The target is a PAS domain-containing protein from Rhodospirillales.

Target sequence: MFRKRLPLSDLTAPLTDVLDHWRARGGEDLACAWSQFEMHFLPPQVLPTTLVIDVFDDVNANKYRFWGSKMTLIHGKDMTGRSPYELSPPELAEDLRKQHLEIRENRAACAHVLGFALESGLTQTHTILRLPLSDDSQSVSHIVGVVWYSPETLKRLEKKGLGSLFGP

Starting minibinder sequence: MLEININIKIKQISDKEWYAQIKEIITKDGETVPQTLYEDVSTKEEAIQFVIDYLKDLAKLLEILN

Modelled complex:
Amino acid sequence: MFRKRLPLSDLTAPLTDVLDHWRARGGEDLACAWSQFEMHFLPPQVLPTTLVIDVFDDVNANKYRFWGSKMTLIHGKDMTGRSPYELSPPELAEDLRKQHLEIRENRAACAHVLGFALESGLTQTHTILRLPLSDDSQSVSHIVGVVWYSPETLKRLEKKGLGSLFGP
Amino acid sequence: MLEININIKIKQISDKEWYAQIKEIITKDGETVPQTLYEDVSTKEEAIQFVIDYLKDLAKLLEILN
């Protein structure tokens, strides 16, 4: 597994629509509150691979508020109400912890390309856009993650899941 | 005030070709956003599952809105 930062200017639809939505809801220097984000107006095609995390001072208390239906298929479990750091493999969980701490510190939208090796030997990539929200205009209270897969990648992951990439 | 209007179309194109379309119109506090999503699939079961998954995600979303 690898992770590379992607400049926001390199995003494509529908992630650009998600980013534009987030910008329209937030102020220039601060993310919008959860109540202002109005997730119901996001493009509906992203919801199956969208995540929302409740963020707390203790990162170990973070938990999924929303877990898109295709994320269950890909990861093999519905993580709603559970810690991101319970995800398999441990390498993914550690990477997520680093990302959630970084976005909490930076208080800025960010995007990355993630790469995984498949059982076929091919490397598959997908993009994640992470958007901080702030209920008090000072600390990050939520992280919205929108994952976008190529159709080919999504079809493979639906059949095999990420778990098949890392065990047995 | 929140209002959600959904139109669902499932169509068999051929023996192994199915089409599913969802047109959603969501209105909240005077703002109205119409959107369409669709999928081409091989079986009736896949077309139905696309709609079920959409409704599941929508229901989960509605549970977390204030």

All structures, and all verdicts on whether a mutation strengthens, weakens or maintains binding, are computed rather than measured.

## Trial 1

What happens when the binder takes Glu24 to Ile, Lys28 to Ile and Leu65 to His? Predicted affinity is far lower than for the starting design, which remains the baseline. Position 24 loses its hold on target Pro44, while 28 and 65 still touch target His40. Binder Ile26 and Gln35 also lose contact with target Phe41, but no single mutation can be blamed.

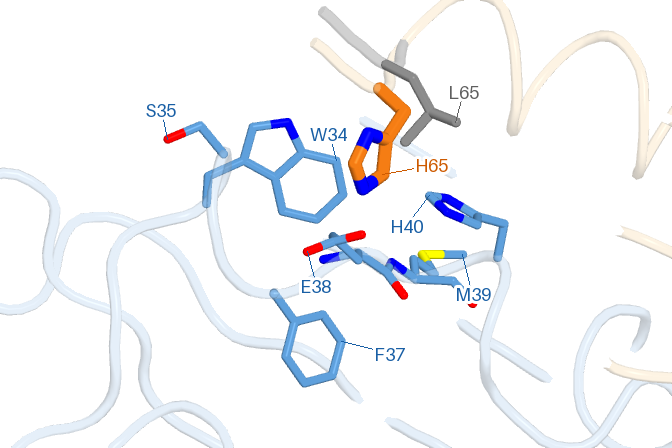
Leu65 to His near target Trp34, Met39 and His40, with the old side chain gray, the new one orange and target residues blue. Only one of the repeated predictions is pictured each time, with dashes for its possible hydrogen bonds; the text follows the consensus of the predictions, so the two can differ.

## Trial 2

How about Lys28 to Thr, Leu37 to Ile and Asp57 to Gln? The variant is predicted to bind far worse. The original residues meet target His40, Pro44 and Ser69, respectively. The variant cannot be placed reliably on the target, so its new contacts are unknown.

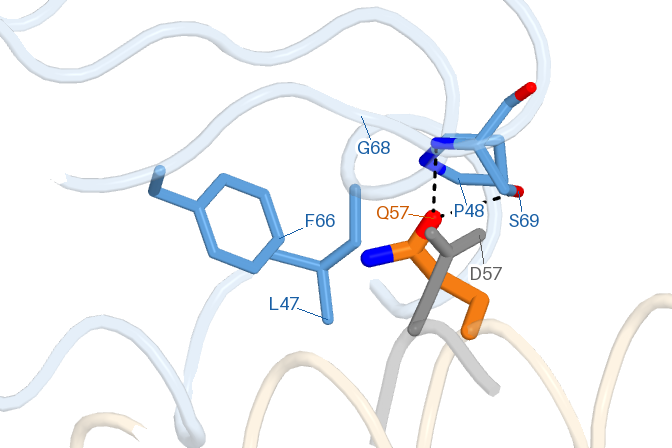
Asp57 to Gln near target Leu47, Phe66 and Ser69.

## Trial 3

Does Ser42 to Asp, in a binder loop, make a difference? Predicted affinity is about the same, and the baseline stands. Neither residue touches the target consistently, which probably explains why the added charge matters little.

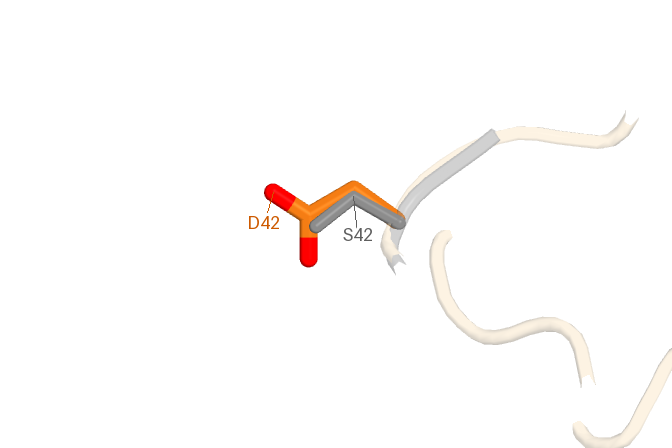
Ser42 to Asp, with no target residue close enough to draw.

## Trial 4

What does Asp57 to Ser do alone? Predicted affinity decreases sharply. From the binder's helix, Asp57 rests against target Leu47 and hydrogen-bonds to both backbone and side chain of target Ser69. Serine is shorter and uncharged, so it may not reproduce that grip, though there is no dependable model of the variant's complex.

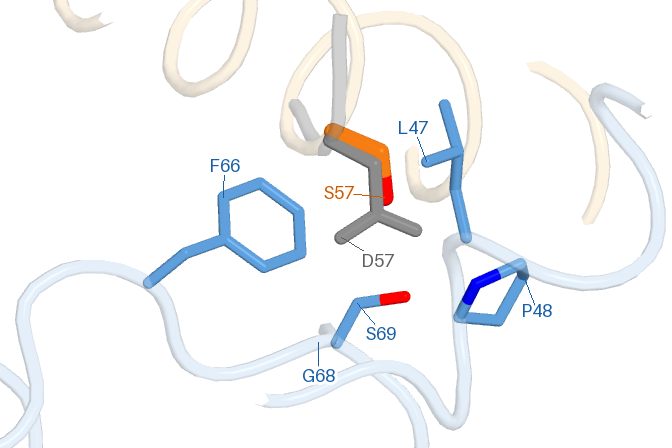
Asp57 to Ser, laid onto the baseline's pose, near target Leu47 and Ser69.

## Trial 5

And Val33 to Lys, on the binder's third strand? It is predicted to bind better and becomes the baseline. Valine only lies against target Phe41, whereas lysine keeps that contact and adds a hydrogen bond to its backbone, as binder Gln35 loses one there. A long carbon chain with an amino tip seems suited to both jobs.

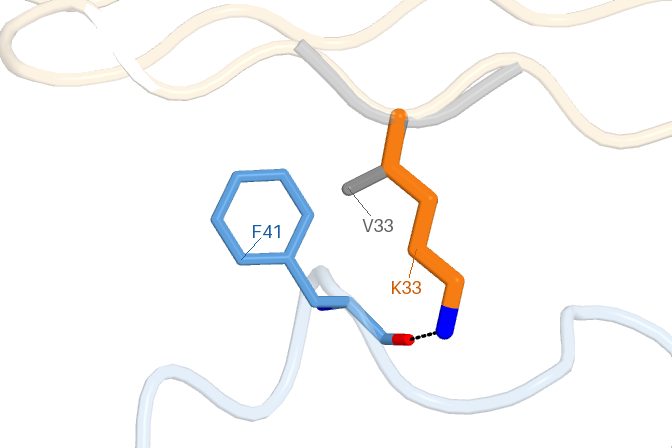
Val33 to Lys beside target Phe41.

## Trial 6

What follows from Lys28 to Phe with Glu31 to Gln? The pair underperforms the baseline in silico. Position 28 extends its contact from target His40 to Glu38 and Phe41. Position 31 stays on target Phe41 but gives up a salt bridge to target Arg25. Wider contact evidently does not guarantee a gain.

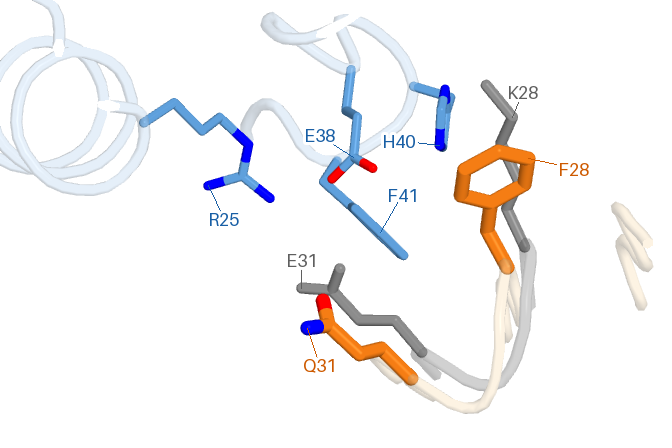
Lys28 to Phe and Glu31 to Gln near target Arg25, Glu38, His40 and Phe41.

## Trial 7

How do Lys28 to Tyr and Lys60 to Tyr fare? Predicted affinity is much lower, and no trustworthy bound arrangement emerges. In the baseline, Lys60 lies along target Phe66, hydrogen-bonds to target Thr80 and the Trp67 backbone, and pairs with target Asp78. Tyrosine may fit that site poorly, but the mutation at 28 could also contribute.

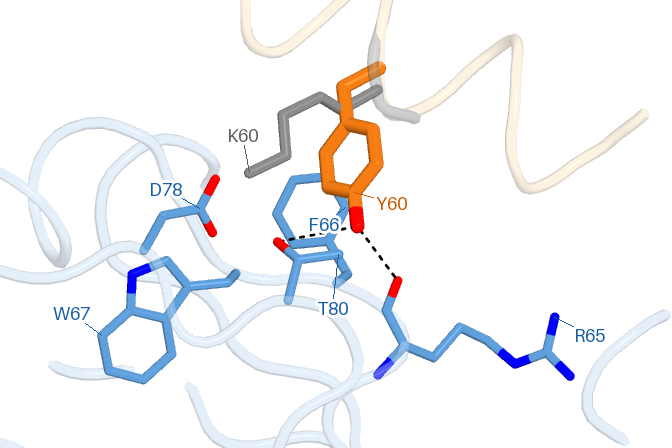
Lys60 to Tyr near target Phe66, Trp67, Asp78 and Thr80.

## Trial 8

What of Lys28 to His, Glu31 to Met and Asp57 to Phe? Together they underperform greatly in silico, leaving the binder's placement uncertain. A phenyl ring cannot make Asp57's hydrogen bonds to target Ser69, a plausible cause that this trial does not isolate.

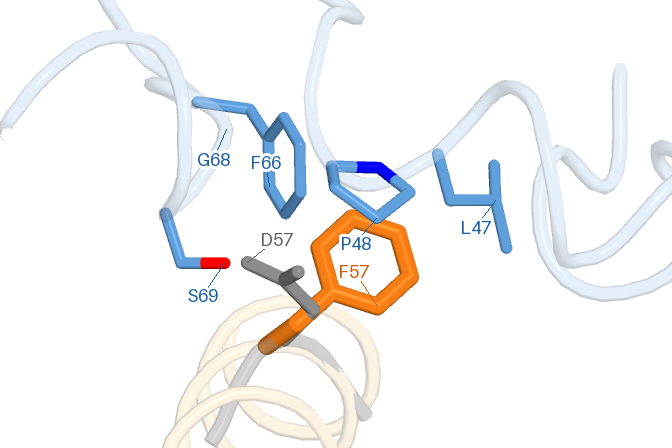
Asp57 to Phe near target Leu47, Phe66 and Ser69.

## Trial 9

Where do Glu24 to Asp, Glu31 to Ile and Asn66 to Ser lead? Predicted affinity decreases steeply. The shorter Asp24 only grazes target Pro44, Ile31 cannot pair with target Arg25, and position 66 leaves target Ser35. Binder Lys28 also slips off target His40, so several small losses may add up.

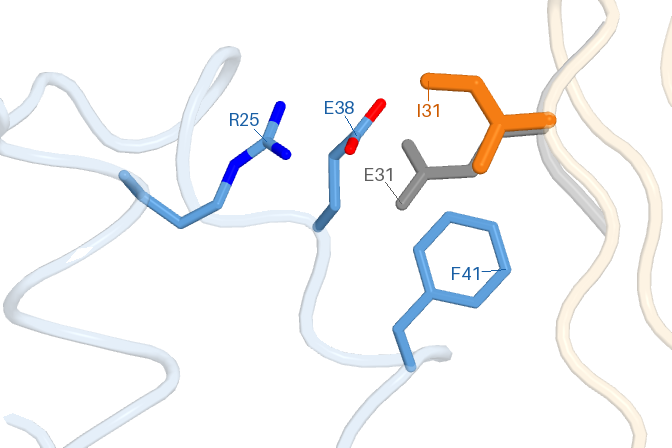
Glu31 to Ile near target Arg25, Glu38 and Phe41.

## Trial 10

How does Asp57 to Ser behave with Lys33 in the binder? It is predicted to bind much worse. Ser57 touches target Pro48 and makes neither of aspartate's hydrogen bonds to target Ser69. The backbone bond from binder Ile64 to target Trp34 goes too, suggesting that the helix sits differently.

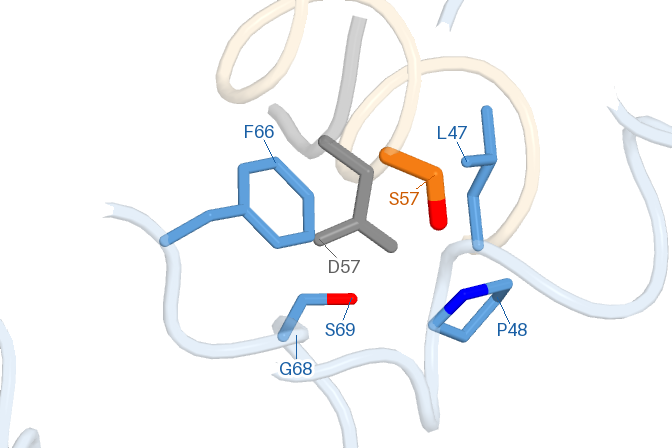
Asp57 to Ser near target Pro48 and Ser69.

## Trial 11

What comes of Ile26 to Val with Asn66 to Ser? Predicted affinity hardly moves, and neither is kept. On the second strand, valine still reaches target His40 and Phe41, as isoleucine does. The terminal residue's lost contact with target Ser35 appears dispensable.

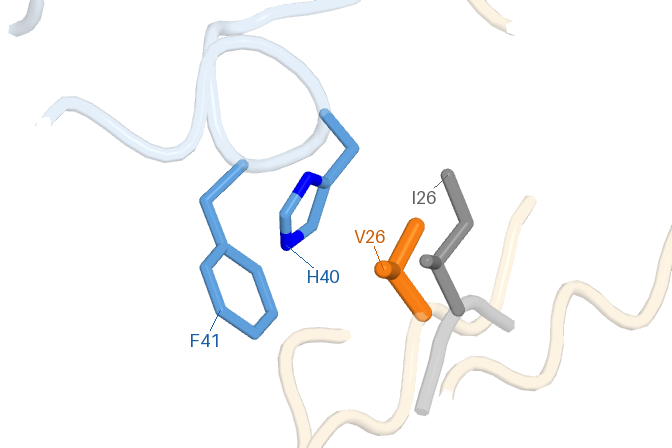
Ile26 to Val beside target His40 and Phe41.

## Trial 12

What if Ile26 to Val comes with Leu61 to Ile and Asn66 to Met? Predicted affinity is far lower, with no reliable picture of the complex. Leu61 ordinarily sits against target Met39 and His40. Since Val26 is tolerated in the previous trial, suspicion falls on 61 or 66, but contacts cannot settle it.

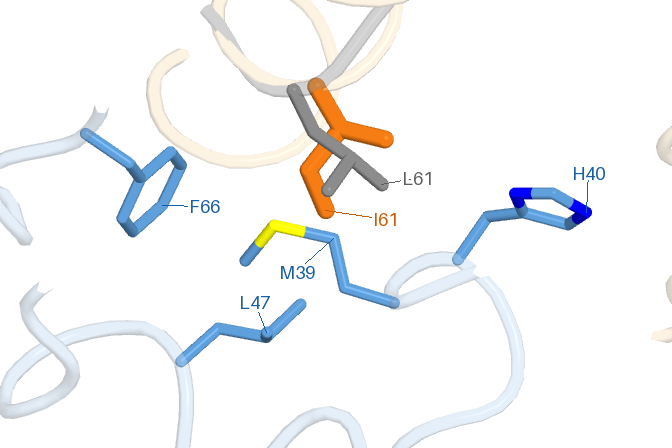
Leu61 to Ile near target Met39, His40, Leu47 and Phe66.

## Trial 13

Does Leu65 to Met, just past the helix, shift anything? The variant performs about equally in silico and is not adopted. Both side chains lean on target His40, which seems to accept either hydrophobic partner.

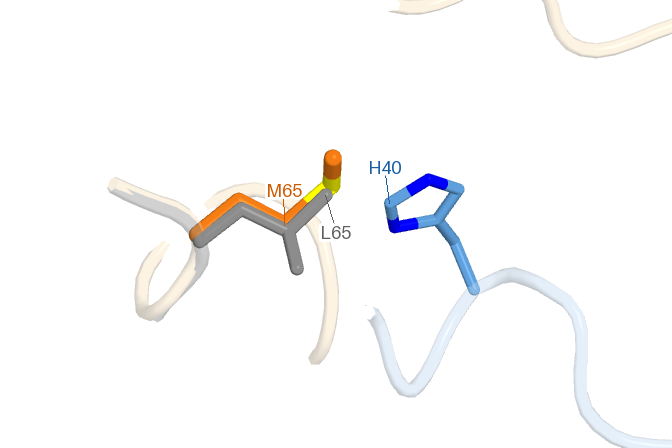
Leu65 to Met beside target His40.

## Trial 14

What do Lys28 to Asp, Gln35 to Ser and Leu61 to Val bring? Predicted affinity increases, and all three enter the baseline. Where lysine only rests on target His40, Asp28 hydrogen-bonds to it and touches target Phe41, although it lies near the like charge of target Glu38. Val61 keeps leucine's partners, target Met39 and His40, and adds Leu47 and Phe66.

Ser35 stays on target Pro44 but lacks glutamine's bond to the target Leu42 backbone, and binder Lys60 loses its links to target Asp78 and Thr80. The gains presumably outweigh these losses, though no one mutation can take the credit.

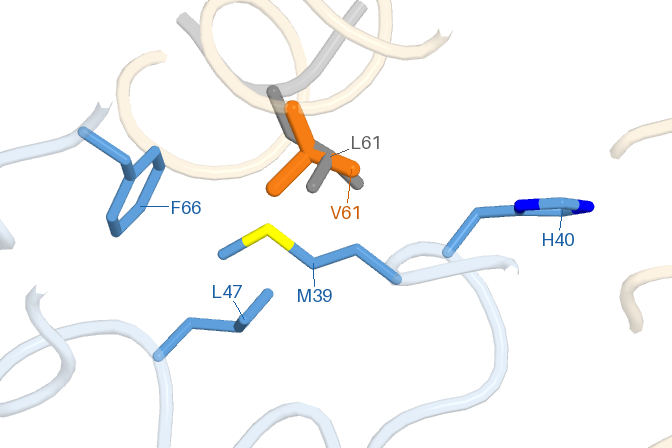
Leu61 to Val near target Met39, His40, Leu47 and Phe66.

## Trial 15

On this baseline, what is the effect of Asp57 to Ser? It underperforms by a wide margin in silico. Serine keeps a hydrogen bond to the side chain of target Ser69 but loses the one to its backbone, along with contact to target Leu47. The remaining bond is apparently not enough.

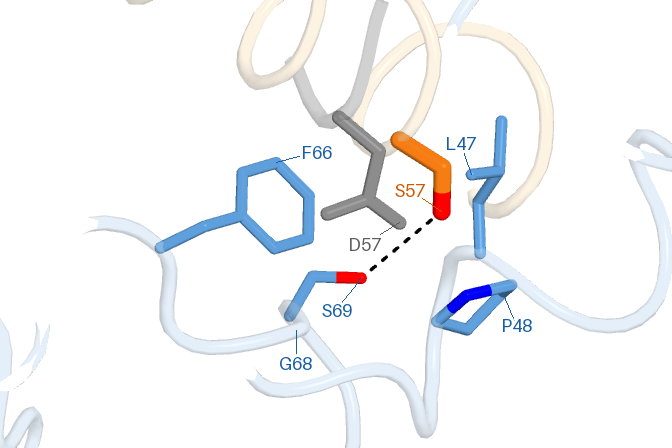
Asp57 to Ser near target Leu47, Pro48 and Ser69.

## Trial 16

Does Glu39 to Gln, on the third strand, matter? Predicted affinity is essentially unchanged, so Glu39 stays. The mutation removes a charge, but neither side chain has a lasting partner on the target.

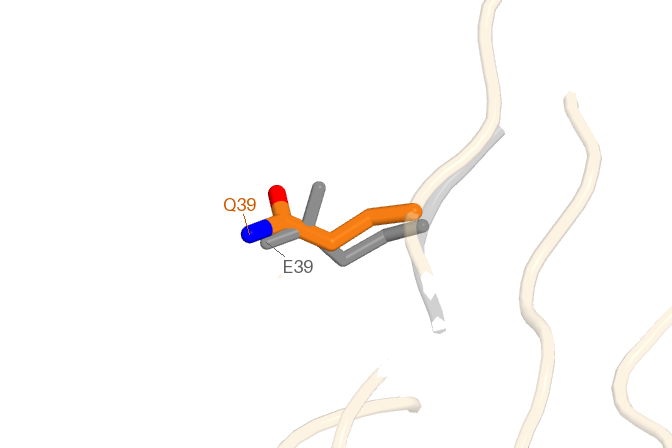
Glu39 to Gln, with no target residue near enough to show.

## Trial 17

How does the binder respond to Glu31 to Lys with Leu65 to Met? It outperforms the baseline in silico, and both are carried forward. Glu31 pairs with target Arg25 but sits near negative target Glu38. Lys31 instead forms a salt bridge with that glutamate and still touches target Phe41. Met65 stays on target His40 but loses a backbone bond to target Trp34. Since Met65 alone is neutral on an earlier baseline, the charge reversal is the likelier cause.

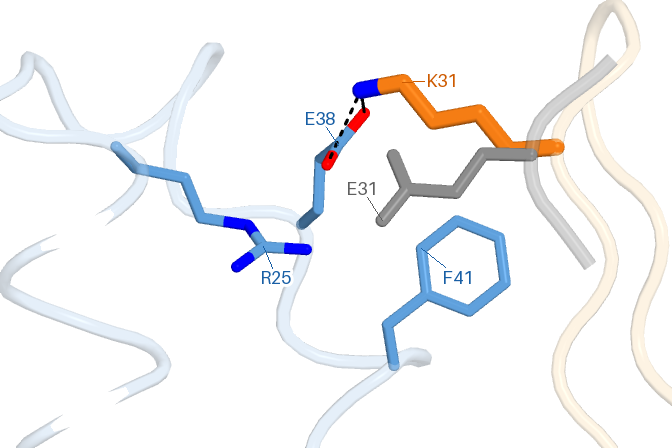
Glu31 to Lys near target Arg25, Glu38 and Phe41.

## Trial 18

With Lys31 and Met65 in the binder, how does Asp57 to Ser fare? Predicted affinity is much lower. Serine retains contact with target Leu47 but loses Phe66 and Ser69, and binder Ile64 loses its backbone bond to target Trp34. A new salt bridge from binder Asp53 to target Lys70 evidently cannot compensate.

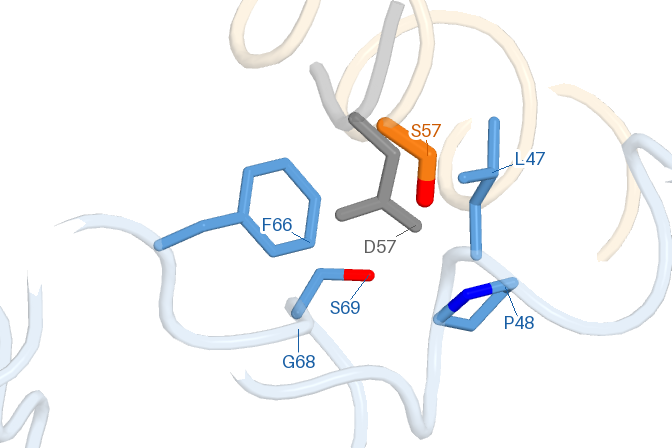
Asp57 to Ser near target Leu47, Phe66 and Ser69.

## What the target favors

The best design comes from trial 17 and is predicted to bind far better than the start, with a confidently modelled interface. Its new residues are Asp28, Lys31, Lys33, Ser35, Val61 and Met65.

Final sequence: MLEININIKIKQISDKEWYAQIKEIITDDGKTKPSTLYEDVSTKEEAIQFVIDYLKDLAKVLEIMN

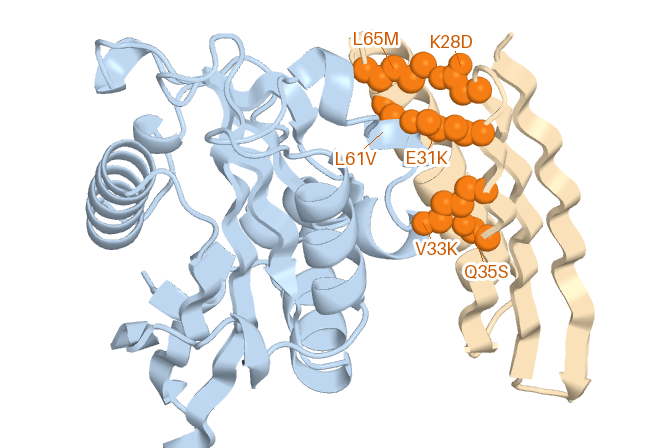
The final complex, with the target pale blue, the binder pale orange and side chains that differ from the start as orange spheres.

On the binder's helix, the predictions most clearly favor aspartate at 57, bonded to both backbone and side chain of target Ser69. Nearby, hydrophobic Val61 covers target Met39, His40, Leu47 and Phe66, while binder Ile64 meets target Trp34 and binder Lys60 reaches the target Trp67 backbone. Beyond the helix, leucine or methionine serves at 65.

On the strands, they favor lysine at 33 against target Phe41 and, probably, a positive charge at 31 facing target Glu38. Isoleucine or valine suits 26, and Glu24, Ser35 and Leu37 cover target Pro44. Binder Asp28, bonded to target His40, is supported only together with Ser35 and Val61.

The predictions argue against replacing Asp57 and, less firmly because these mutations come in groups, against aromatic residues at 28 or 60, isoleucine at 61 and replacing Glu24. Altering charge away from the interface, at binder positions 39 and 42, offers no predicted gain.